# Reading a minibinder's interface with RASSF9

Our starting design is a 65-residue minibinder, with a short strand and three helices, set against the Ras-associating domain of human Ras association domain-containing protein 9 (RASSF9). Every structure and binding verdict here is computed, and none has been tested by experiment.

Target: EEKEIVVWVCQEEKLVCGLTKRTTSADVIQALLEEHEATFGEKRFLLGKPSDYCIIEKWRGSERVLPPLTRILKLWKAWGDEQPNMQFVLVKADA

Starting binder: SPPPFAVHEPTFLEKLLRYMRTGFPAEDVLRAYRELRGSGLLDERQARLLRDQVYAVVARRRAAQ

Backbone model:
Amino acid sequence: EEKEIVVWVCQEEKLVCGLTKRTTSADVIQALLEEHEATFGEKRFLLGKPSDYCIIEKWRGSERVLPPLTRILKLWKAWGDEQPNMQFVLVKADA
Amino acid sequence: SPPPFAVHEPTFLEKLLRYMRTGFPAEDVLRAYRELRGSGLLDERQARLLRDQVYAVVARRRAAQ
């Protein structure tokens, strides 16, 4: 069953499609950065390599950093009825 | 070959449909619908049909609050 999630990038929603059960947080980070470069080209402002970024899970004011191998679709589905109260956000991790 | 892994900004329609499907509060659903209606992407018939579906969802969610 193909699925999608939303990740916020610089206060904009991005719909990430084509997820499978095996899609990881790292896979999504790479896709988001590739789309950013394709959209902005020389004007891009997300300049780090994929390993410099993480996805955080924001839930009702709390935050948790997702490990890169997190199966993100499984995590999204596990939120169930709380899905409206949770956001995934792309951030640059301080190395 | 399998479809590529894709990223895009959601359209107003995609946002509304996701909100209706995912259990977002009635007020969020209404806001998403107004954004779509104001976008000029719907003709009058499409707007009426979608409005009926939206308001049915809104009524059910308000009753559940």

The binder's strand pairs with a target strand, its Ala6 and His8 making backbone hydrogen bonds to target Cys17 and Leu15. Binder Phe5 and Val7 lie between that target strand and a neighbouring helix. Further along, binder Arg18 forms a salt bridge with target Glu13, while binder Thr22 and Phe24 reach the patch around target Trp76 and Pro84.

Each mutant is made from, and compared with, the best design so far: the incumbent.

## The strand and its flanking loops

Problem: Binder Pro10 rests on target Glu13 and Leu15, while binder Ala26 has no lasting target contact. Do P10M and A26G together make a weaker binder?

Solution: Not weaker, just about equivalent in prediction, so neither is kept. Met10 reaches target Val6 and makes a backbone hydrogen bond to target Glu13. These contacts do not explain the tie.

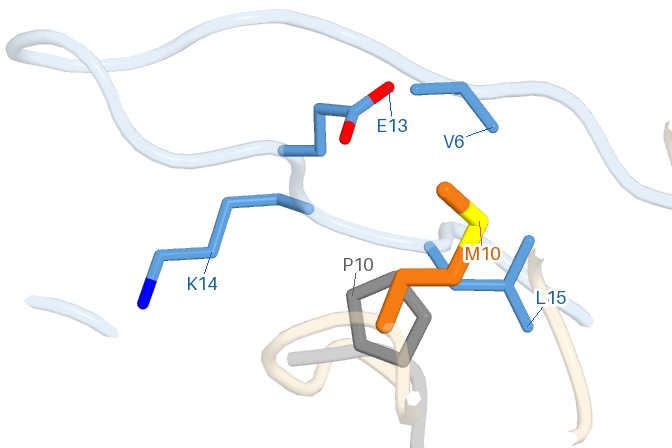
P10M beside target Val6, Glu13, Lys14 and Leu15, with the old side chain gray, the new one orange and target residues blue. Only one of the repeated predictions is pictured each time, with dashes for its possible hydrogen bonds; the discussion ignores those that don't recur across predictions.

Problem: Binder Phe5 lies against target Val16, Leu19, Thr23, Asp27, Val28 and Ala31. How would you characterise the impact of F5Y on the bound state?

Solution: The modelled bound state is stabilised, and this mutant becomes the incumbent. Tyr5 occupies much the same site and hydrogen-bonds to target Thr23. Its hydroxyl probably suits the polar rim of this hydrophobic patch.

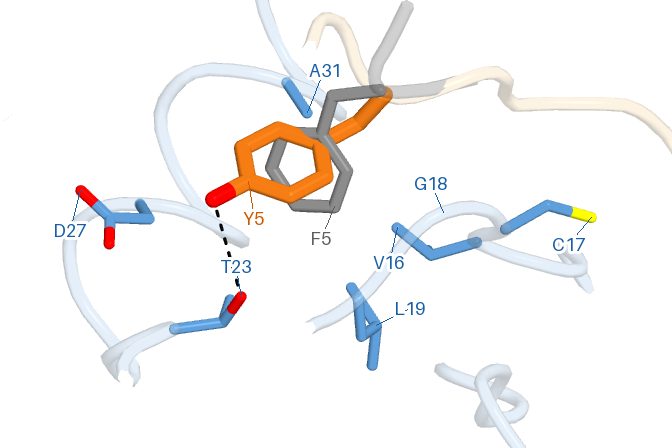
F5Y among target Gly18, Leu19, Thr23, Asp27 and Ala31.

Problem: Binder His8 pairs its backbone with target Leu15. Is H8Y an upgrade over the incumbent?

Solution: No, it is a large predicted downgrade, and His8 stays. No reliable bound arrangement emerges. Perhaps the larger ring fits poorly beside the paired strands.

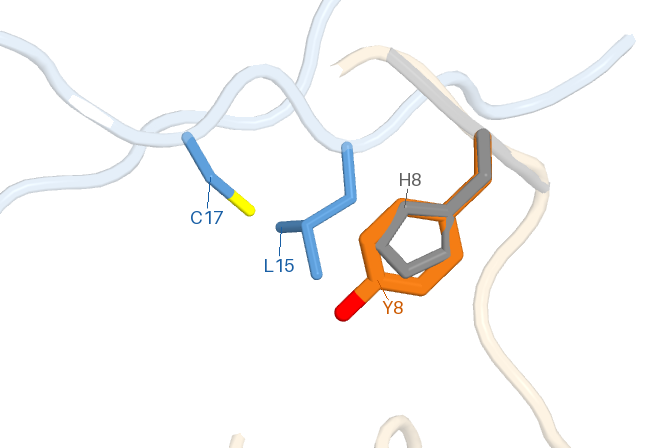
H8Y next to target Leu15 and Cys17.

## The first helix and the loop beyond

Problem: Binder Thr22, in the first helix, only grazes target Glu2, Trp76, Gln83 and Pro84. Is T22Q worth synthesizing for tighter binding?

Solution: Probably not; predicted binding looks unchanged, and the incumbent stands. Gln22 settles against target Trp76, and binder Glu9 gains a salt bridge to target Lys14. Ordering a flexible polar side chain may cost about what the contacts earn.

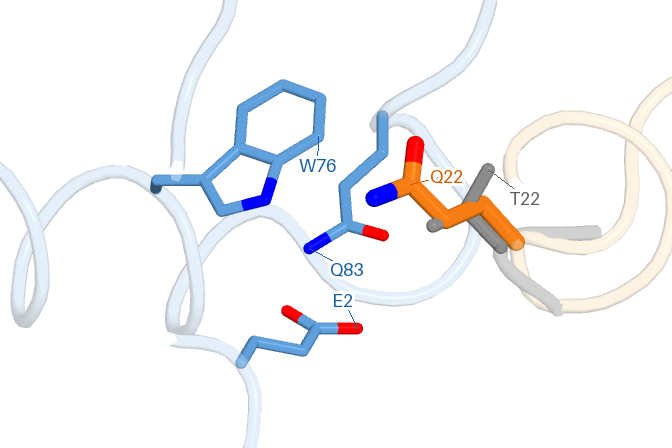
T22Q near target Glu2, Trp76 and Gln83.

Problem: Take that same loosely engaged Thr22, along with binder Val58, which sits in the third helix without a regular target partner. Do T22F and V58N impair binding?

Solution: No, they slightly improve predicted binding, and both are kept. Phe22 meets target Glu2, Trp76 and Gln83, while Asn58 has no settled contact. Binder Lys15 gains a salt bridge to target Glu13, and binder Arg21 loses its bridge to target Glu4. An aromatic ring against tryptophan plausibly helps, but we cannot credit either change separately.

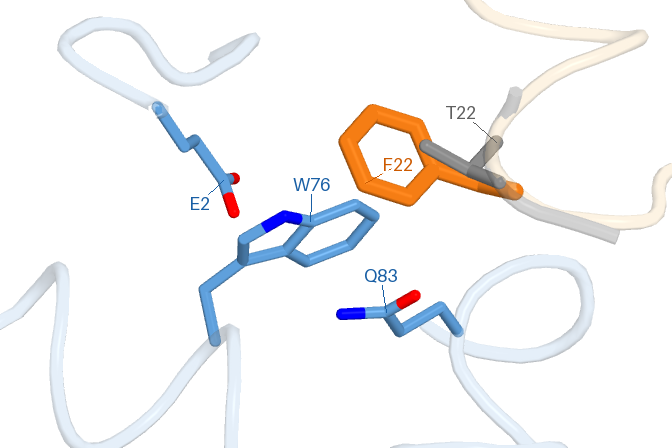
T22F near target Glu2, Trp76 and Gln83.

Problem: Binder Glu14, in the first helix, brushes target Leu15. In the following loop, Gly23 skims target Pro84 and Phe24 rests on it. Might E14I, G23V and F24L make a weaker binder?

Solution: Yes, a far weaker one by prediction, and all are dropped. The binder cannot be placed with confidence. Valine may strain a turn that glycine allows, but any of these changes could be responsible.

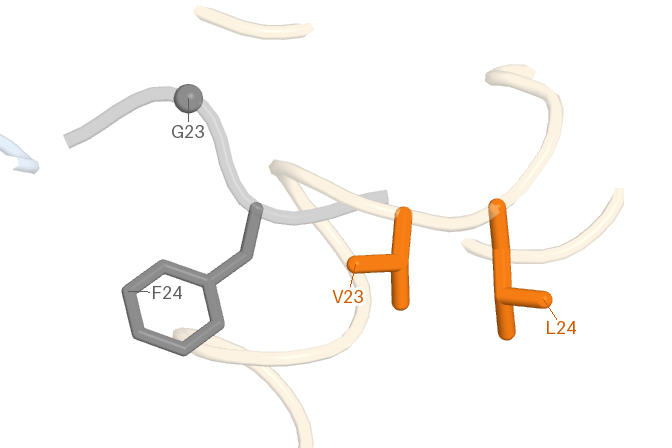
F24L and G23V, with the old binder overlaid on the new pose and no target residue near enough to draw.

## Around target Leu15 and Pro84

Problem: In the binder's strand, His8 both hydrogen-bonds to target Leu15 and leans against it. What does H8K do to the bound state?

Solution: The computed bound state is destabilised, so His8 remains. Lys8 preserves both interactions, but binder Pro10 loses contact with target Lys14 and Leu15, and binder Lys15 loses its salt bridge to target Glu13. Histidine may help seat the neighbouring residues.

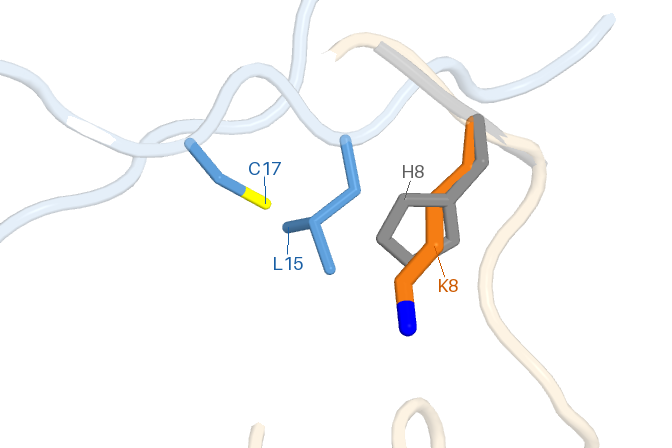
H8K beside target Leu15 and Cys17.

Problem: The binder's loop residue Phe24 sits on target Pro84. Is F24Y an upgrade over the incumbent?

Solution: Yes, a slight predicted upgrade, and we carry it forward. Tyr24 sits on the same proline. Aromatic rings generally pair well with proline, but the contacts do not reveal what the hydroxyl adds.

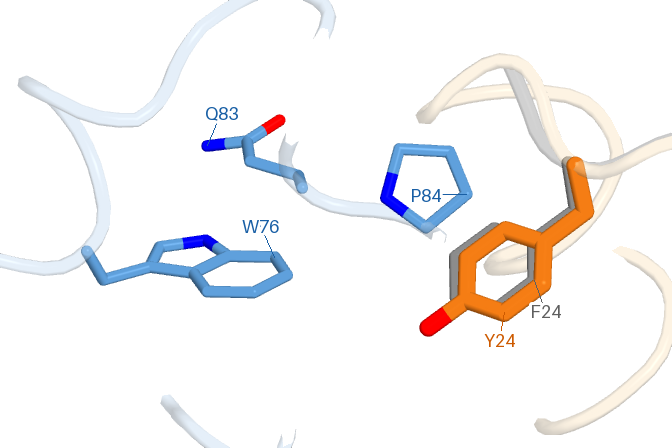
F24Y with target Trp76, Gln83 and Pro84.

Problem: With binder Tyr24 now against target Pro84, is Y24L worth making if we want tighter binding?

Solution: No, it is expected to bind far worse, and Tyr24 stays. The mutant yields no dependable complex. Since leucine is also hydrophobic, the site seems to need the flat ring that phenylalanine and tyrosine share.

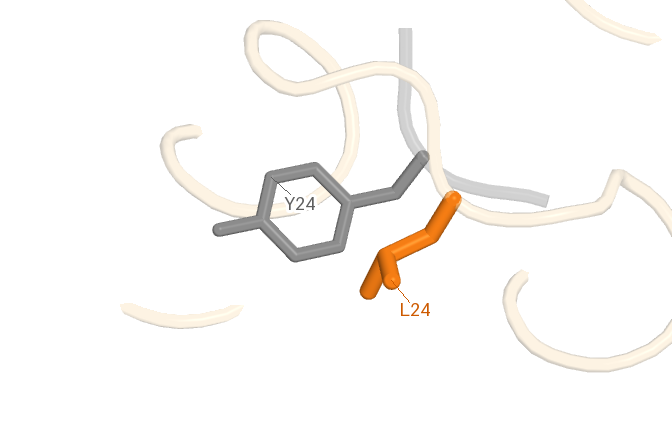
Y24L, with the old binder superimposed on the new pose and no target residue within drawing range.

Problem: Binder Pro10, just past the strand, touches target Glu13, Lys14 and Leu15. Does P10L impair binding?

Solution: No, predicted binding improves, and Leu10 joins the incumbent. It contacts target Val6, Glu13 and Leu15, making a backbone hydrogen bond to that glutamate. Replacing proline frees a backbone NH, which probably extends the strand pairing. Yet methionine makes this bond too, without a net gain, so either leucine fits better or the accompanying A26G masks a benefit.

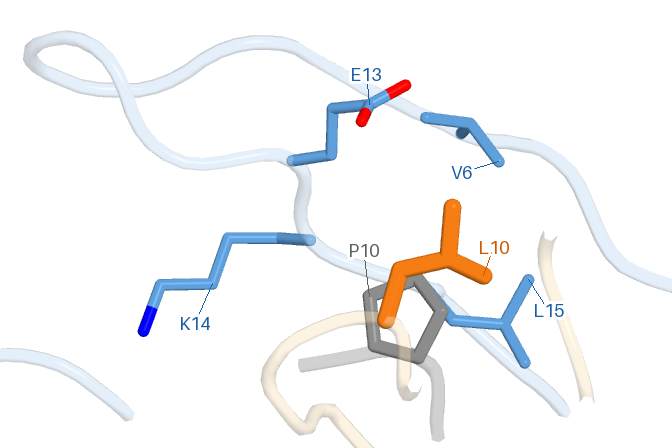
P10L beside target Val6, Glu13, Lys14 and Leu15.

Problem: Binder Tyr24 still covers target Pro84. How does Y24F affect the bound state in this background?

Solution: The modelled bound state is destabilised, and the incumbent holds. Phe24 retains the proline contact, so the cause is not evident, though the direction agrees with our earlier comparison of these rings.

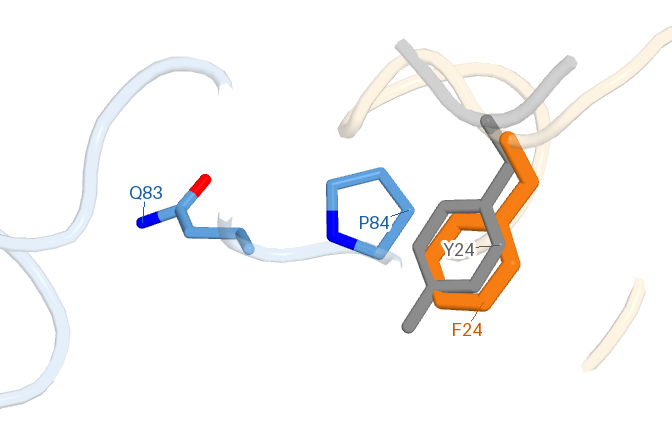
Y24F next to target Gln83 and Pro84.

Problem: Binder Glu14 makes only glancing contact with target Leu15. Is E14I, on its own, an upgrade?

Solution: No, it is a steep predicted downgrade, and Glu14 stays. No trustworthy placement is found, which so light a contact cannot explain. Glutamate may support the binder's own helix, where β-branched isoleucine is less suitable. Thus Ile14 and Leu24, first tried together, each harm the prediction separately.

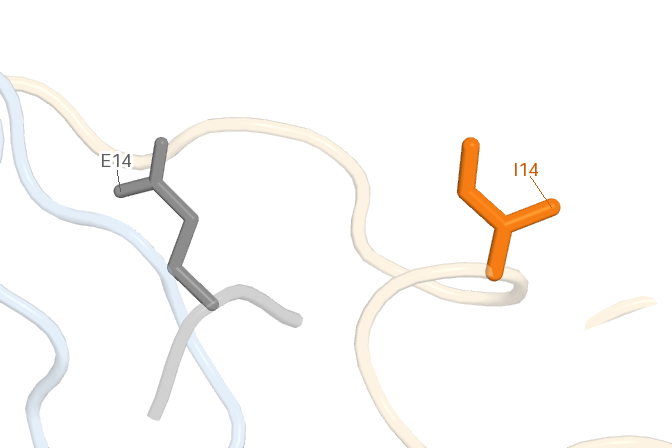
E14I, with the old binder laid over the new pose and no target residue close enough to show.

## Along the paired strands

Problem: Binder Ala6 pairs with target Cys17, binder Tyr24 lies on target Pro84, and the binder's loop residue Leu42 has no persistent target contact. Would you expect A6E, Y24F and L42P to make a weaker binder?

Solution: Not weaker; far stronger in prediction, in fact, and all three are adopted. Glu6 keeps the backbone bond, Phe24 keeps the proline contact, and Pro42 remains unengaged. Elsewhere, binder Tyr19 gains a hydrogen bond to target Glu13, and binder Leu10 reaches target Lys14. Because Y24F alone is unfavourable, the gain presumably involves A6E, L42P or both, perhaps through a shift in how the binder sits.

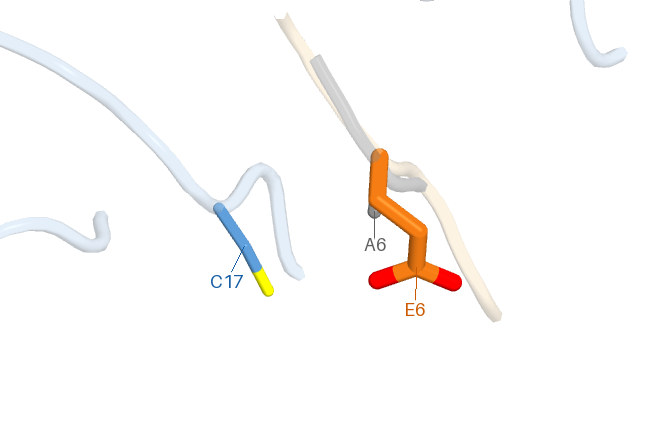
A6E beside target Cys17.

Problem: Binder Pro4 has no stable target partner, binder Tyr5 fills the site by target Thr23, and binder Asn58 by now hydrogen-bonds to target Asn85 and the backbone of target Pro84. Is a mutant with P4S, Y5S and N58I worth synthesizing?

Solution: No, it is predicted to bind far worse, and we keep the incumbent. There is no convincing complex to inspect. Serine cannot fill a ring's space, and isoleucine's side chain cannot hydrogen-bond; both are plausible causes, though neither is isolated.

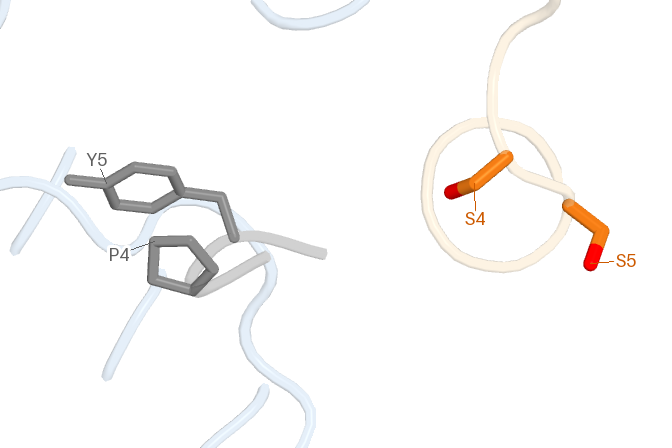
Y5S and P4S, with the old binder overlaid on the new pose and no target residue near enough to include.

Problem: Binder Glu6 pairs with target Cys17, while binder Val7 nestles among target Lys14, Val16, Ala31 and Glu35. Do E6F and V7L impair binding?

Solution: Yes, predicted binding is severely impaired, and neither is retained. The binder's position becomes uncertain. Leucine may crowd a site suited to compact, strand-favouring valine, but the change at position 6 could equally be responsible.

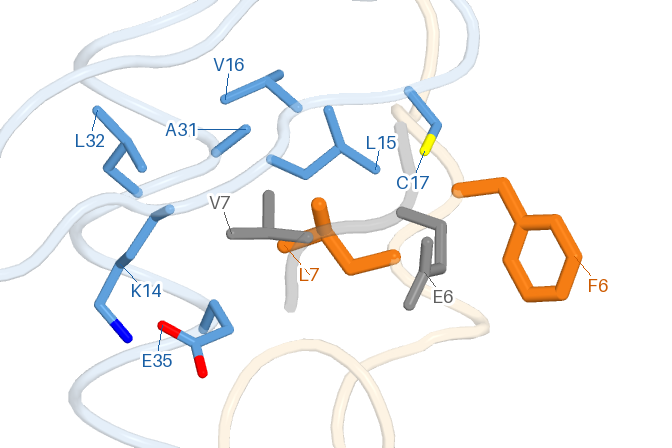
V7L and E6F with target Lys14, Val16, Cys17, Ala31 and Glu35.

Problem: Binder His8 pairs with target Leu15, binder Glu9 lies near the like-charged target Glu12, and binder Lys15 forms a salt bridge with target Glu13. Can you tell whether H8V, E9D and K15N make a weaker binder?

Solution: Yes, a much weaker one as computed, so the incumbent stands. No well-defined binding mode appears. Valine removes the histidine ring, aspartate keeps the negative charge, and asparagine cannot form a salt bridge, but their shares of the loss are unknown.

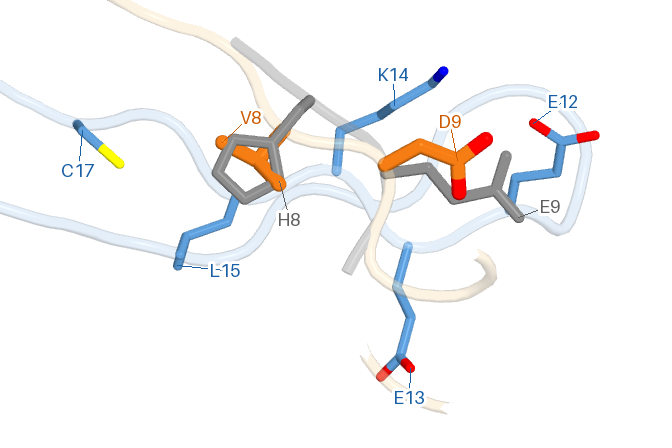
H8V and E9D along target Glu12, Glu13, Lys14, Leu15 and Cys17.

Problem: Binder Tyr5 hydrogen-bonds to target Thr23, and binder His8 lies along target Leu15. How would you describe the effect of Y5L with H8K on the bound state?

Solution: The predicted bound state is greatly destabilised, and both are discarded. Leu5 occupies the same patch without the hydrogen bond, Lys8 keeps the backbone pairing, and binder Leu10 leaves target Val6. H8K alone is unfavourable in an earlier background, and losing tyrosine probably adds to the cost.

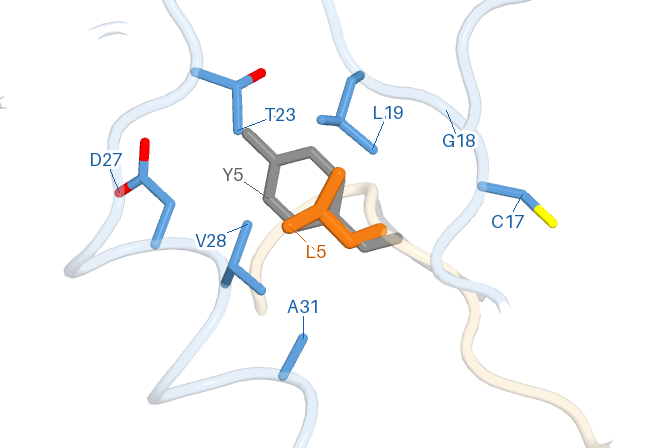
Y5L among target Gly18, Leu19, Thr23, Asp27, Val28 and Ala31.

## The interface as a whole

The best design carries F5Y, A6E, P10L, T22F, L42P and V58N, and is predicted to bind far better than the start.

Final binder: SPPPYEVHELTFLEKLLRYMRFGFPAEDVLRAYRELRGSGLPDERQARLLRDQVYAVNARRRAAQ

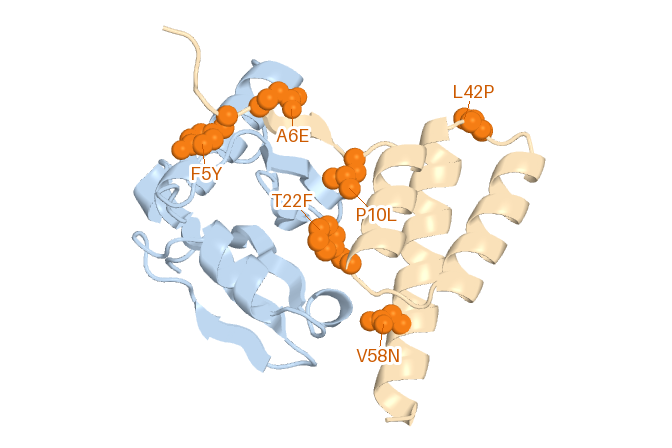
The final complex, with the target pale blue, the binder pale orange and side chains that differ from the start as orange spheres.

What, then, does this target want? The predictions favour backbone pairing from binder positions 6, 8 and 10 to target Cys17, Leu15 and Glu13. Along that segment they prefer tyrosine at 5, reaching target Thr23, histidine at 8 and leucine at 10. Binder Glu6, Val7 and Pro42 belong to the best combination, though none is tested alone.

Beyond the strand, they favour an aromatic ring at binder position 24 against target Pro84, with tyrosine ahead in direct comparisons, and possibly another at 22 against target Trp76. In the final model, binder Lys15, Arg18, Arg21, Arg48 and Arg51 supply positive charge to target Glu2, Glu4, Glu12 and Glu13. Binder Tyr55 lies against target Trp8, and binder Asn58 hydrogen-bonds to target Asn85.

The predictions argue against tyrosine or lysine at binder position 8, isoleucine at 14 and leucine at 24, and, from combined changes only, against giving up the ring at 5.